Engineer: The target is an AfsR/SARP family transcriptional regulator from Micromonospora echinofusca: MEDRLEAELACGRHREITPELEILTATEPLRERLCHQFMLALYRSGRQVDALRVYRRTREALIDGLGLEPGRSLQELQHRILEHDTKIQVPALVG

The starting nanobody, numbered sequentially along its chain, is: QVQLVESGGGLVQPGGSLRLSCAASGFTLSDAGMGWYRQAPGKQRELVARFLNGGRTKYADSVKGRFTISGDNAKNTVYLQMNSLKPEDTAVYYCNAVLVDEDGYYSPDQYWGQGTQVTVSS

Here is the predicted structure of the unmutated complex.
């Protein structure tokens, strides 16, 4: 599942898998790789505010469920999205 | 198999100290988020102290300045030093582990020890 979604992201299919990722992350909010994939799909669709909301929701779920802040990879993605927030270009639709 | 074994609980007077130990097996401490929780009778289990990313730690407000979490990688053991104990600290204390993979994602699965009783008599 996650490996297929990763491959679809690599092929530029972020808009097509966003509805699936929304359902998956709502069902399994503690699966950080799914949340990472959802954030990335949203960001590449020009929806960085929504991506940051997913991060906050996931962080709250992790704290409530596991007592932990998000793992390194999820934090790095959040930081990258924030660093581009003031100079954001919509991710290019390059084929 | 993942196992967590707590020890070091007991009966102490208010103001006393205890050191809890959690011996871990089946994984290396560096591959996990380790923490301590406690549960008093009739109450929800609550976080006491936890290791976070980058060597940082988190404490419940009620124990800050009194409790210290530490680890010994050579012994694969996590400790909770509890000083200035109060009757409100009476609870069963549980060790908790959440494993992290090489990609930096936590598993949603949690592992718990059997717990060790701490009783602070008034």
């Amino acid at each position: 599942m996650e490996d297929r979604l990763e491959a679809e992201l690599a092929c530029g299919r972020h808009r097509e898998i966003t509805p699936e990722l929304e359902i998956l992350t709502a069902t399994e909010p503690l699966r950080e790789r799914l949340c990472h994939q959802f954030m990335l799909a949203l960001y590449r669709s020009g929806r960085q505010v929504d991506a940051l909301r997913v991060y906050r929701r996931t962080r709250e779920a992790l704290i409530d469920g596991l007592g932990l802040e998000p793992g390194r990879s999820l934090q790095e993605l959040q930081h990258r999205i924030l660093e581009h927030d003031t100079k954001i270009q919509v991710p290019a639709l390059v084929g | 198999q993942v196992q967590l074994v707590e020890s070091g609980g007991g009966l102490v007077q208010p103001g006393g100290s205890l050191r809890l130990s959690c011996a871990a097996s089946g994984f290396t401490l560096s591959d996990a988020g380790m923490g301590w929780y406690r549960q008093a009778p009739g109450k929800q289990r609550e976080l006491v102290a936890r290791f976070l990313n980058g060597g940082r730690t988190k404490y419940a407000d009620s124990v800050k300045g009194r409790f210290t979490i530490s680890g010994d990688n050579a012994k694969n053991t996590v400790y909770l030093q509890m000083n200035s104990l109060k009757p409100e600290d009476t609870a069963v204390y549980y060790c908790n582990a959440v494993l992290v993979d090489e990609d930096g994602y936590y598993s949603p699965d949690q592992y718990w020890g059997q717990g060790t009783q701490v009783t602070v008599s008034s």

Analyst: All structures and binding outcomes here are computed predictions, not measurements.

Engineer: Suppose someone swaps in R50I, V98Q, Y105F and Y106T. Is that an upgrade?

Analyst: No, a large predicted downgrade. In the starting template, CDR2's R50 and CDR3's V98 hold the target's L66–L68 stretch, while CDR3's two tyrosines rest against target E32 and nearby residues. The variant has no reliable placement, and no single mutation can be blamed.

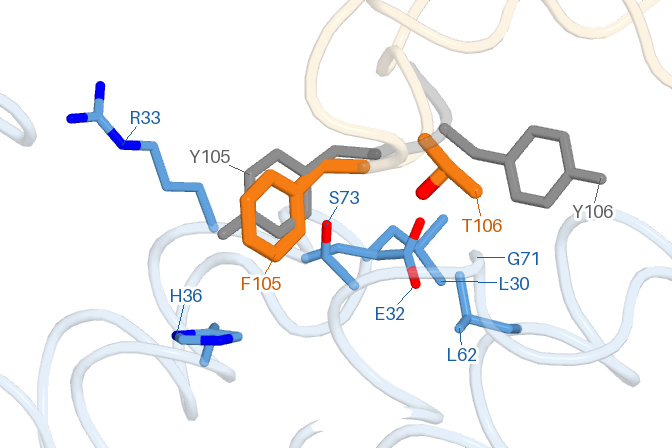
Y106T and Y105F overlaid on the template's pose near target E32, R33 and H36, with old side chains gray, new ones orange and target residues blue. In every panel, a dashed line is a polar contact in that particular model; the text counts only contacts that most of the models share.

Engineer: How does Y105R alone fare against the template?

Analyst: Far worse in the prediction, with no dependable pose. The tyrosine lies against target E32, R33, H36 and S73. Arginine probably suits this patch poorly, lacking the ring and bringing positive charge near R33.

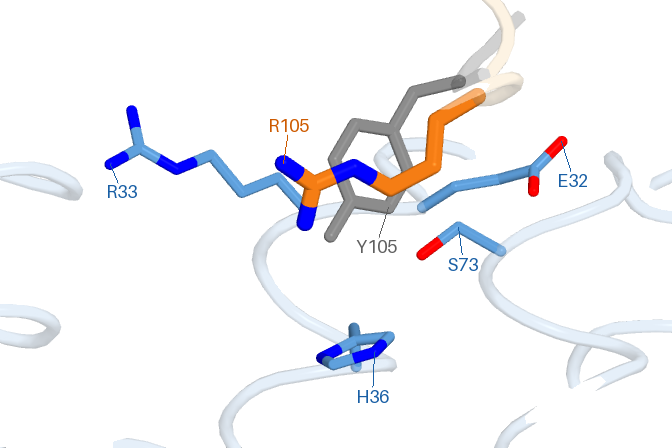
Y105R beside target E32, R33, H36 and S73.

Engineer: Does R50H leave the target bound more firmly?

Analyst: No, less firmly, as modelled. The arginine hydrogen-bonds to the target's L66 backbone and touches G67 and L68. Histidine may be too short to do that, though its pose is uncertain.

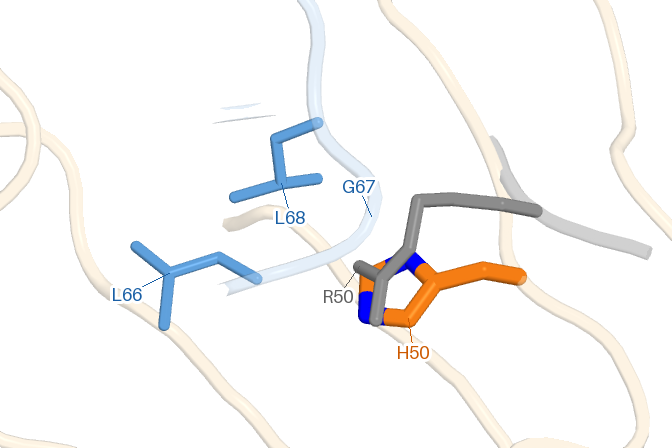
R50H beside target L66, G67 and L68.

Engineer: Would V98W, G104R, Y106A and P108M be an upgrade?

Analyst: No, a steep predicted downgrade, without a trustworthy pose. Alanine removes the ring covering target E32, L68, P70 and G71, and arginine may crowd the spot where G104 bonds to target R72, backbone to backbone. These remain suspects, since everything changes together.

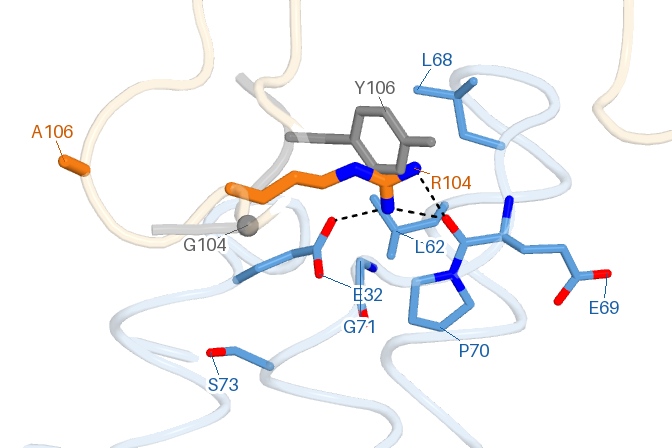
G104R and Y106A near target E32, L68, P70 and G71.

Engineer: How does N53L in CDR2 compare?

Analyst: It is predicted to fare worse. Asparagine hydrogen-bonds to the target's P70 backbone, whereas leucine only grazes E69 and P70. Binder L52 shifts from target E69 to G67, and binder R50 and Q110 lose packing, so the cost may lie in this wider rearrangement.

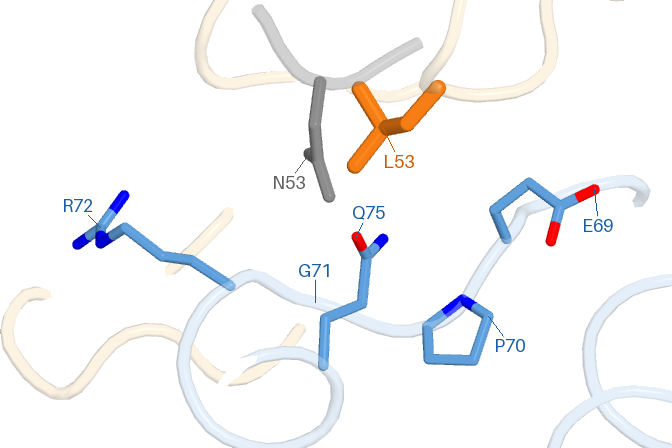
N53L near target E69, P70 and G71.

Engineer: Do F51I, L52I, G104S and Y105W give a firmer hold?

Analyst: No, a much weaker predicted one. These alter CDR2 beside target L68 and E69 and enlarge two CDR3 contact residues. Crowding is plausible, but the pose is too uncertain to locate a cause.

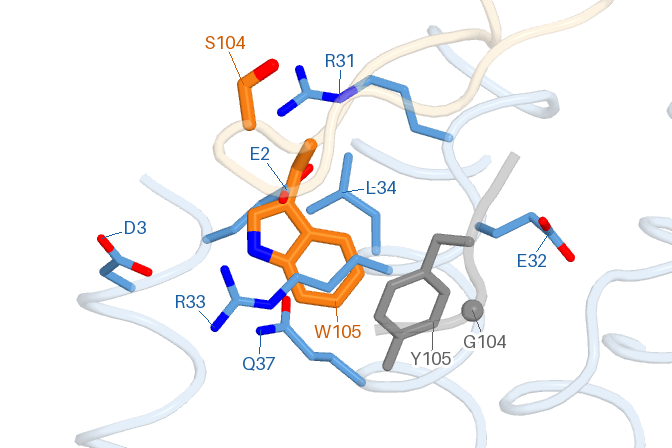
Y105W and G104S overlaid on the template's pose, with target R31, E32 and R33 among those drawn.

Engineer: Suppose we take L52Q. An upgrade?

Analyst: Yes, a predicted upgrade, and it becomes the template. Leucine simply leans on target E69. Glutamine keeps that contact, reaches L68 and hydrogen-bonds to the E69 backbone, so its polar tip seems to suit this exposed loop. Binder N53 loses its bond to target P70, which is apparently dispensable here.

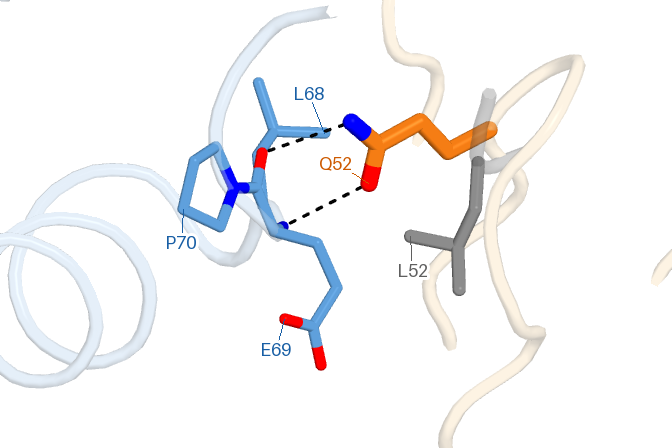
L52Q beside target L68, E69 and P70.

Engineer: How does Q52A fare against that template?

Analyst: Far worse, by prediction. Alanine still touches target L68 but loses both packing and hydrogen bonding with E69, suggesting this position needs reach. A new bond from binder Y105 to target H36 does not compensate.

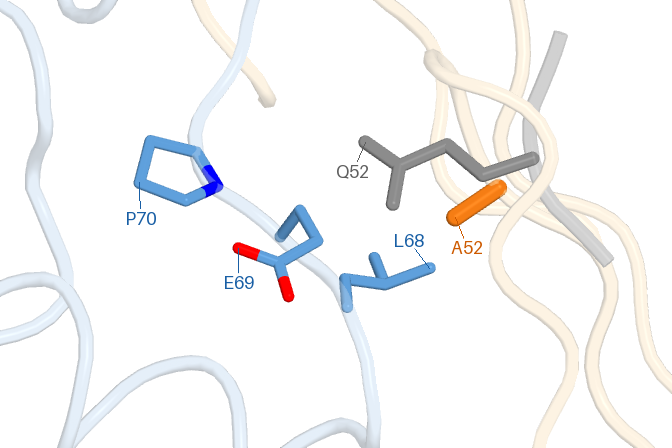
Q52A beside target L68, E69 and P70.

Engineer: Is the target held more firmly with K58Y?

Analyst: Yes, more firmly in the model, so it is carried forward. This CDR2 lysine scarcely meets target I63, while tyrosine settles against I63 and G67, a largely nonpolar surface that likely favors a ring. Binder D103 also gains a salt bridge to target R33, though binder V98 loses touch with target L66.

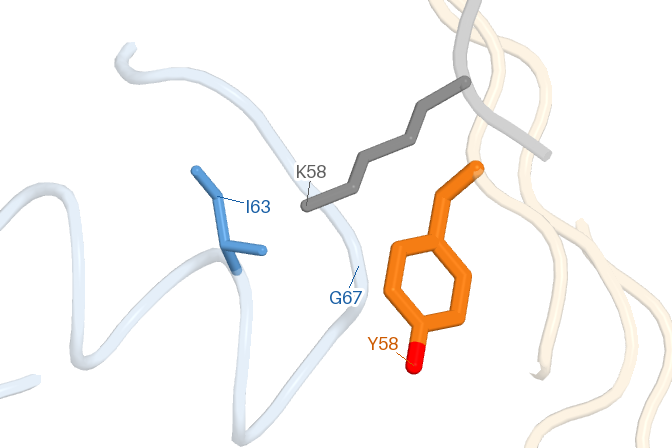
K58Y beside target I63 and G67.

Engineer: Would Y106K be an upgrade?

Analyst: No, a large computed downgrade. Lysine keeps the backbone bond to target E32, still touches E32 and L68, and adds a bond to the E69 backbone. But it leaves P70 and G71 uncovered, and binder D103's salt bridge disappears. The broad ring seems to matter more than a positive charge near these glutamates.

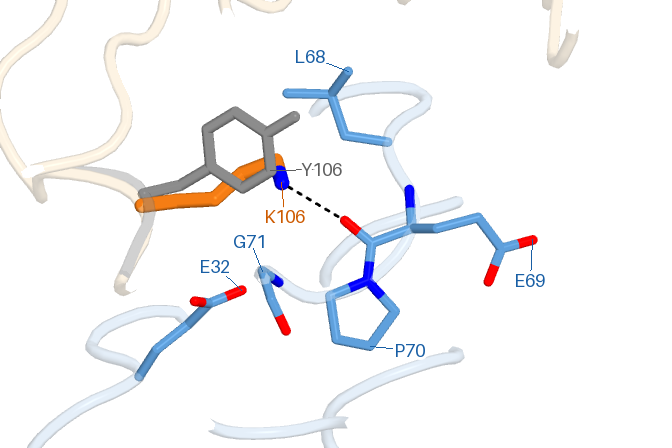
Y106K among target E32, L68, E69, P70 and G71.

Engineer: How do R56K, D103R, G104Y and P108I fare together?

Analyst: Far worse, as predicted, with no settled pose. D103R puts a positive charge where aspartate pairs with target R33, and G104Y adds bulk where the backbone bonds to target R72 and S73. Either could hurt, but neither is isolated.

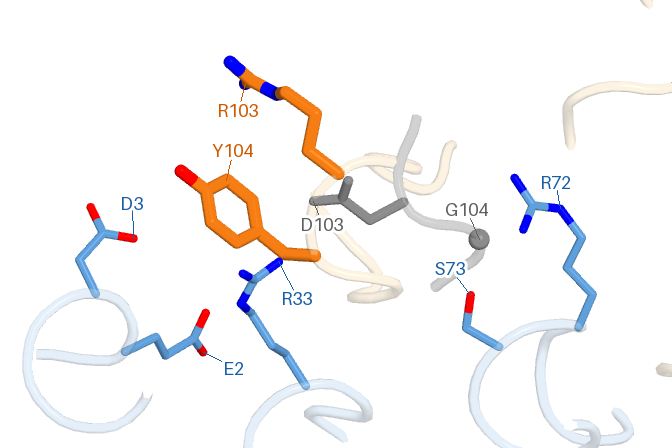
G104Y and D103R overlaid on the template's pose near target R33, R72 and S73.

Engineer: Does Y105F by itself bind more firmly?

Analyst: Yes, more firmly in the prediction, and the template takes it. Phenylalanine meets the same target residues, E32, R33, H36 and S73, so the contacts don't explain the gain. The hydroxyl appears unnecessary, and this mutation was probably not what spoiled the first variant.

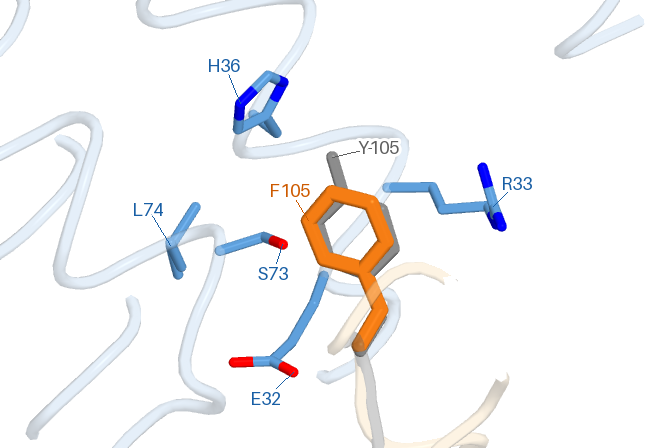
Y105F beside target E32, R33, H36 and S73.

Engineer: Suppose someone adds E102K, D103S, G104D and F105L. An upgrade?

Analyst: No, a major predicted downgrade, lacking a credible pose. This CDR3 stretch loses its salt-bridging aspartate, its glycine and a ring at once, and gains a lysine near target R72. Their shares cannot be separated.

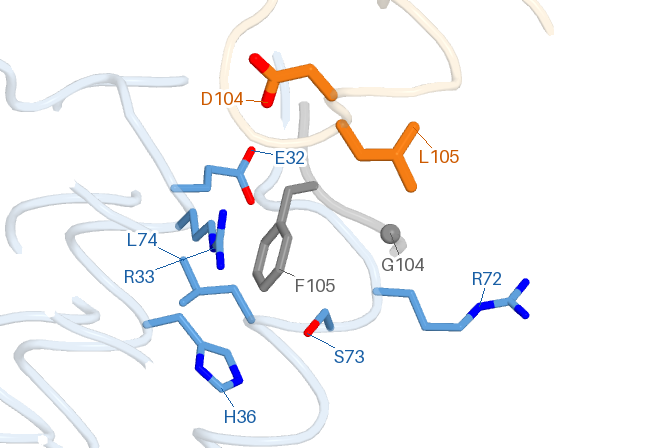
F105L and G104D near target E32, R33, H36, R72 and S73.

Engineer: How does D103P compare with the template?

Analyst: It is expected to fare worse. Proline keeps the backbone bond to target S73 but loses the packing and salt bridge with R33, and binder D101's bridge to R33 goes too. That suggests the negative charge here matters.

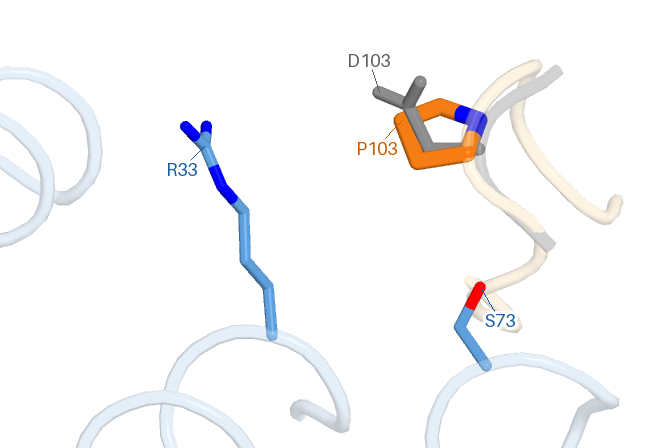
D103P beside target R33 and S73.

Engineer: Does V100Q in CDR3 tighten the hold?

Analyst: No, the predicted hold is about as firm, so the template stays. Valine makes no lasting contact, and glutamine reaches the target's R72 backbone. That hydrogen bond may only repay the cost of shedding water.

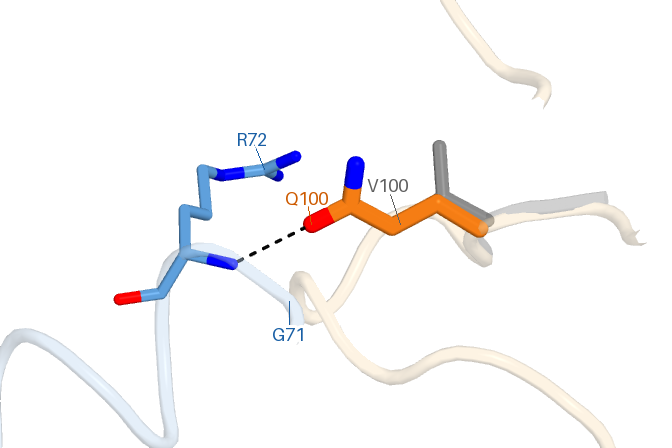
V100Q beside target G71 and R72.

Engineer: Would D31N, N53E, V98I and V100Q together be an upgrade?

Analyst: Yes, a predicted upgrade, and all four enter the template. Isoleucine touches target L66 as well as L68, where valine reaches only L68. Binder Q100 lies against target R72, bonding to its backbone and side chain. N31 in CDR1 only brushes that arginine, and binder E53 makes no steady contact. Fuller hydrophobic packing could help, but no mutation can take sole credit.

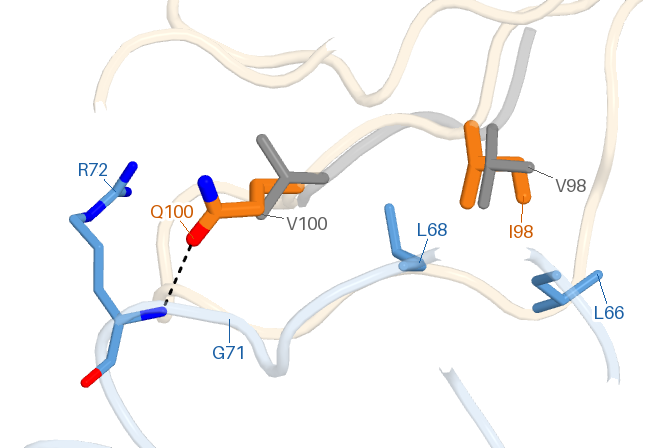
V98I and V100Q near target L66, L68, G71 and R72.

Engineer: How does reverting with Q100V fare?

Analyst: About equally in the prediction, so Q100 stays. Valine gives up all of that position's contacts with target R72 at no clear cost. The previous gain therefore probably comes from among the other three mutations.

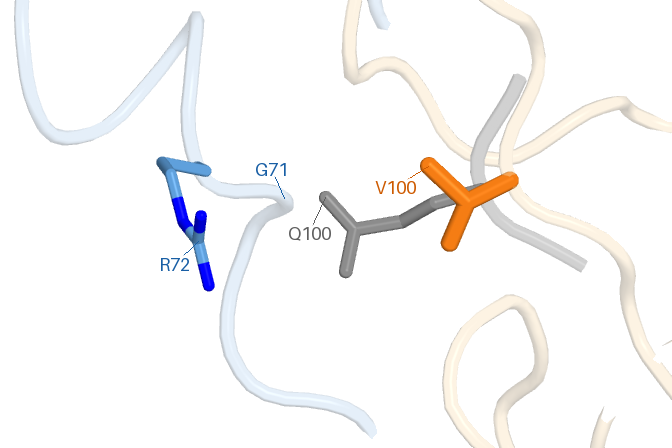
Q100V beside target G71 and R72.

Engineer: Which design is best overall?

Analyst: The one with D31N, L52Q, N53E, K58Y, V98I, V100Q and Y105F, predicted to bind far better than the start, with a confidently modelled interface: QVQLVESGGGLVQPGGSLRLSCAASGFTLSNAGMGWYRQAPGKQRELVARFQEGGRTYYADSVKGRFTISGDNAKNTVYLQMNSLKPEDTAVYYCNAILQDEDGFYSPDQYWGQGTQVTVSS

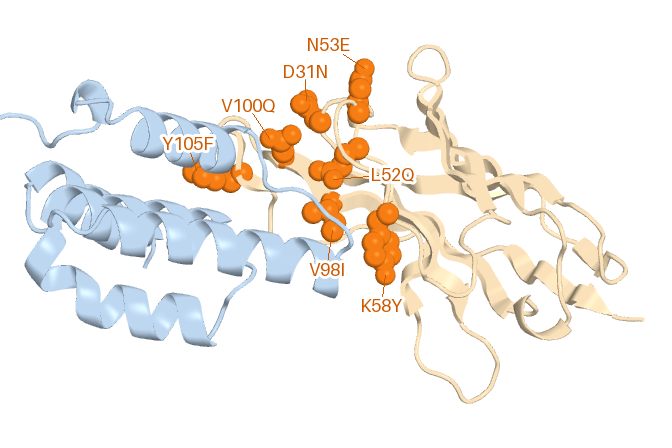
The final complex, with the target pale blue, the binder pale orange and side chains that differ from the start as orange spheres.

Engineer: What does this target want from a binder?

Analyst: The predictions favor a grip on two neighboring areas. Along the target's L66–G71 stretch, they favor binder R50 and Q52, long polar side chains that bond to the backbone, with aromatic Y58 and Y106 providing packing. Hydrophobic I98 fits against the target's leucines, though its benefit is not isolated.

Around target E32, R33 and H36, they favor a ring at binder 105, phenylalanine over tyrosine, and acidic D103, joined by D101, facing R33. Binder G104 bonds to the backbone of target R72 and S73 and seems safest kept, although it is only ever changed alongside other residues.

They disfavor histidine at binder 50, alanine at 52, leucine at 53, proline at 103, and positive side chains in place of the rings at 105 and 106. Extra hydrogen bonds alone, like those from position 100, need not improve predicted binding.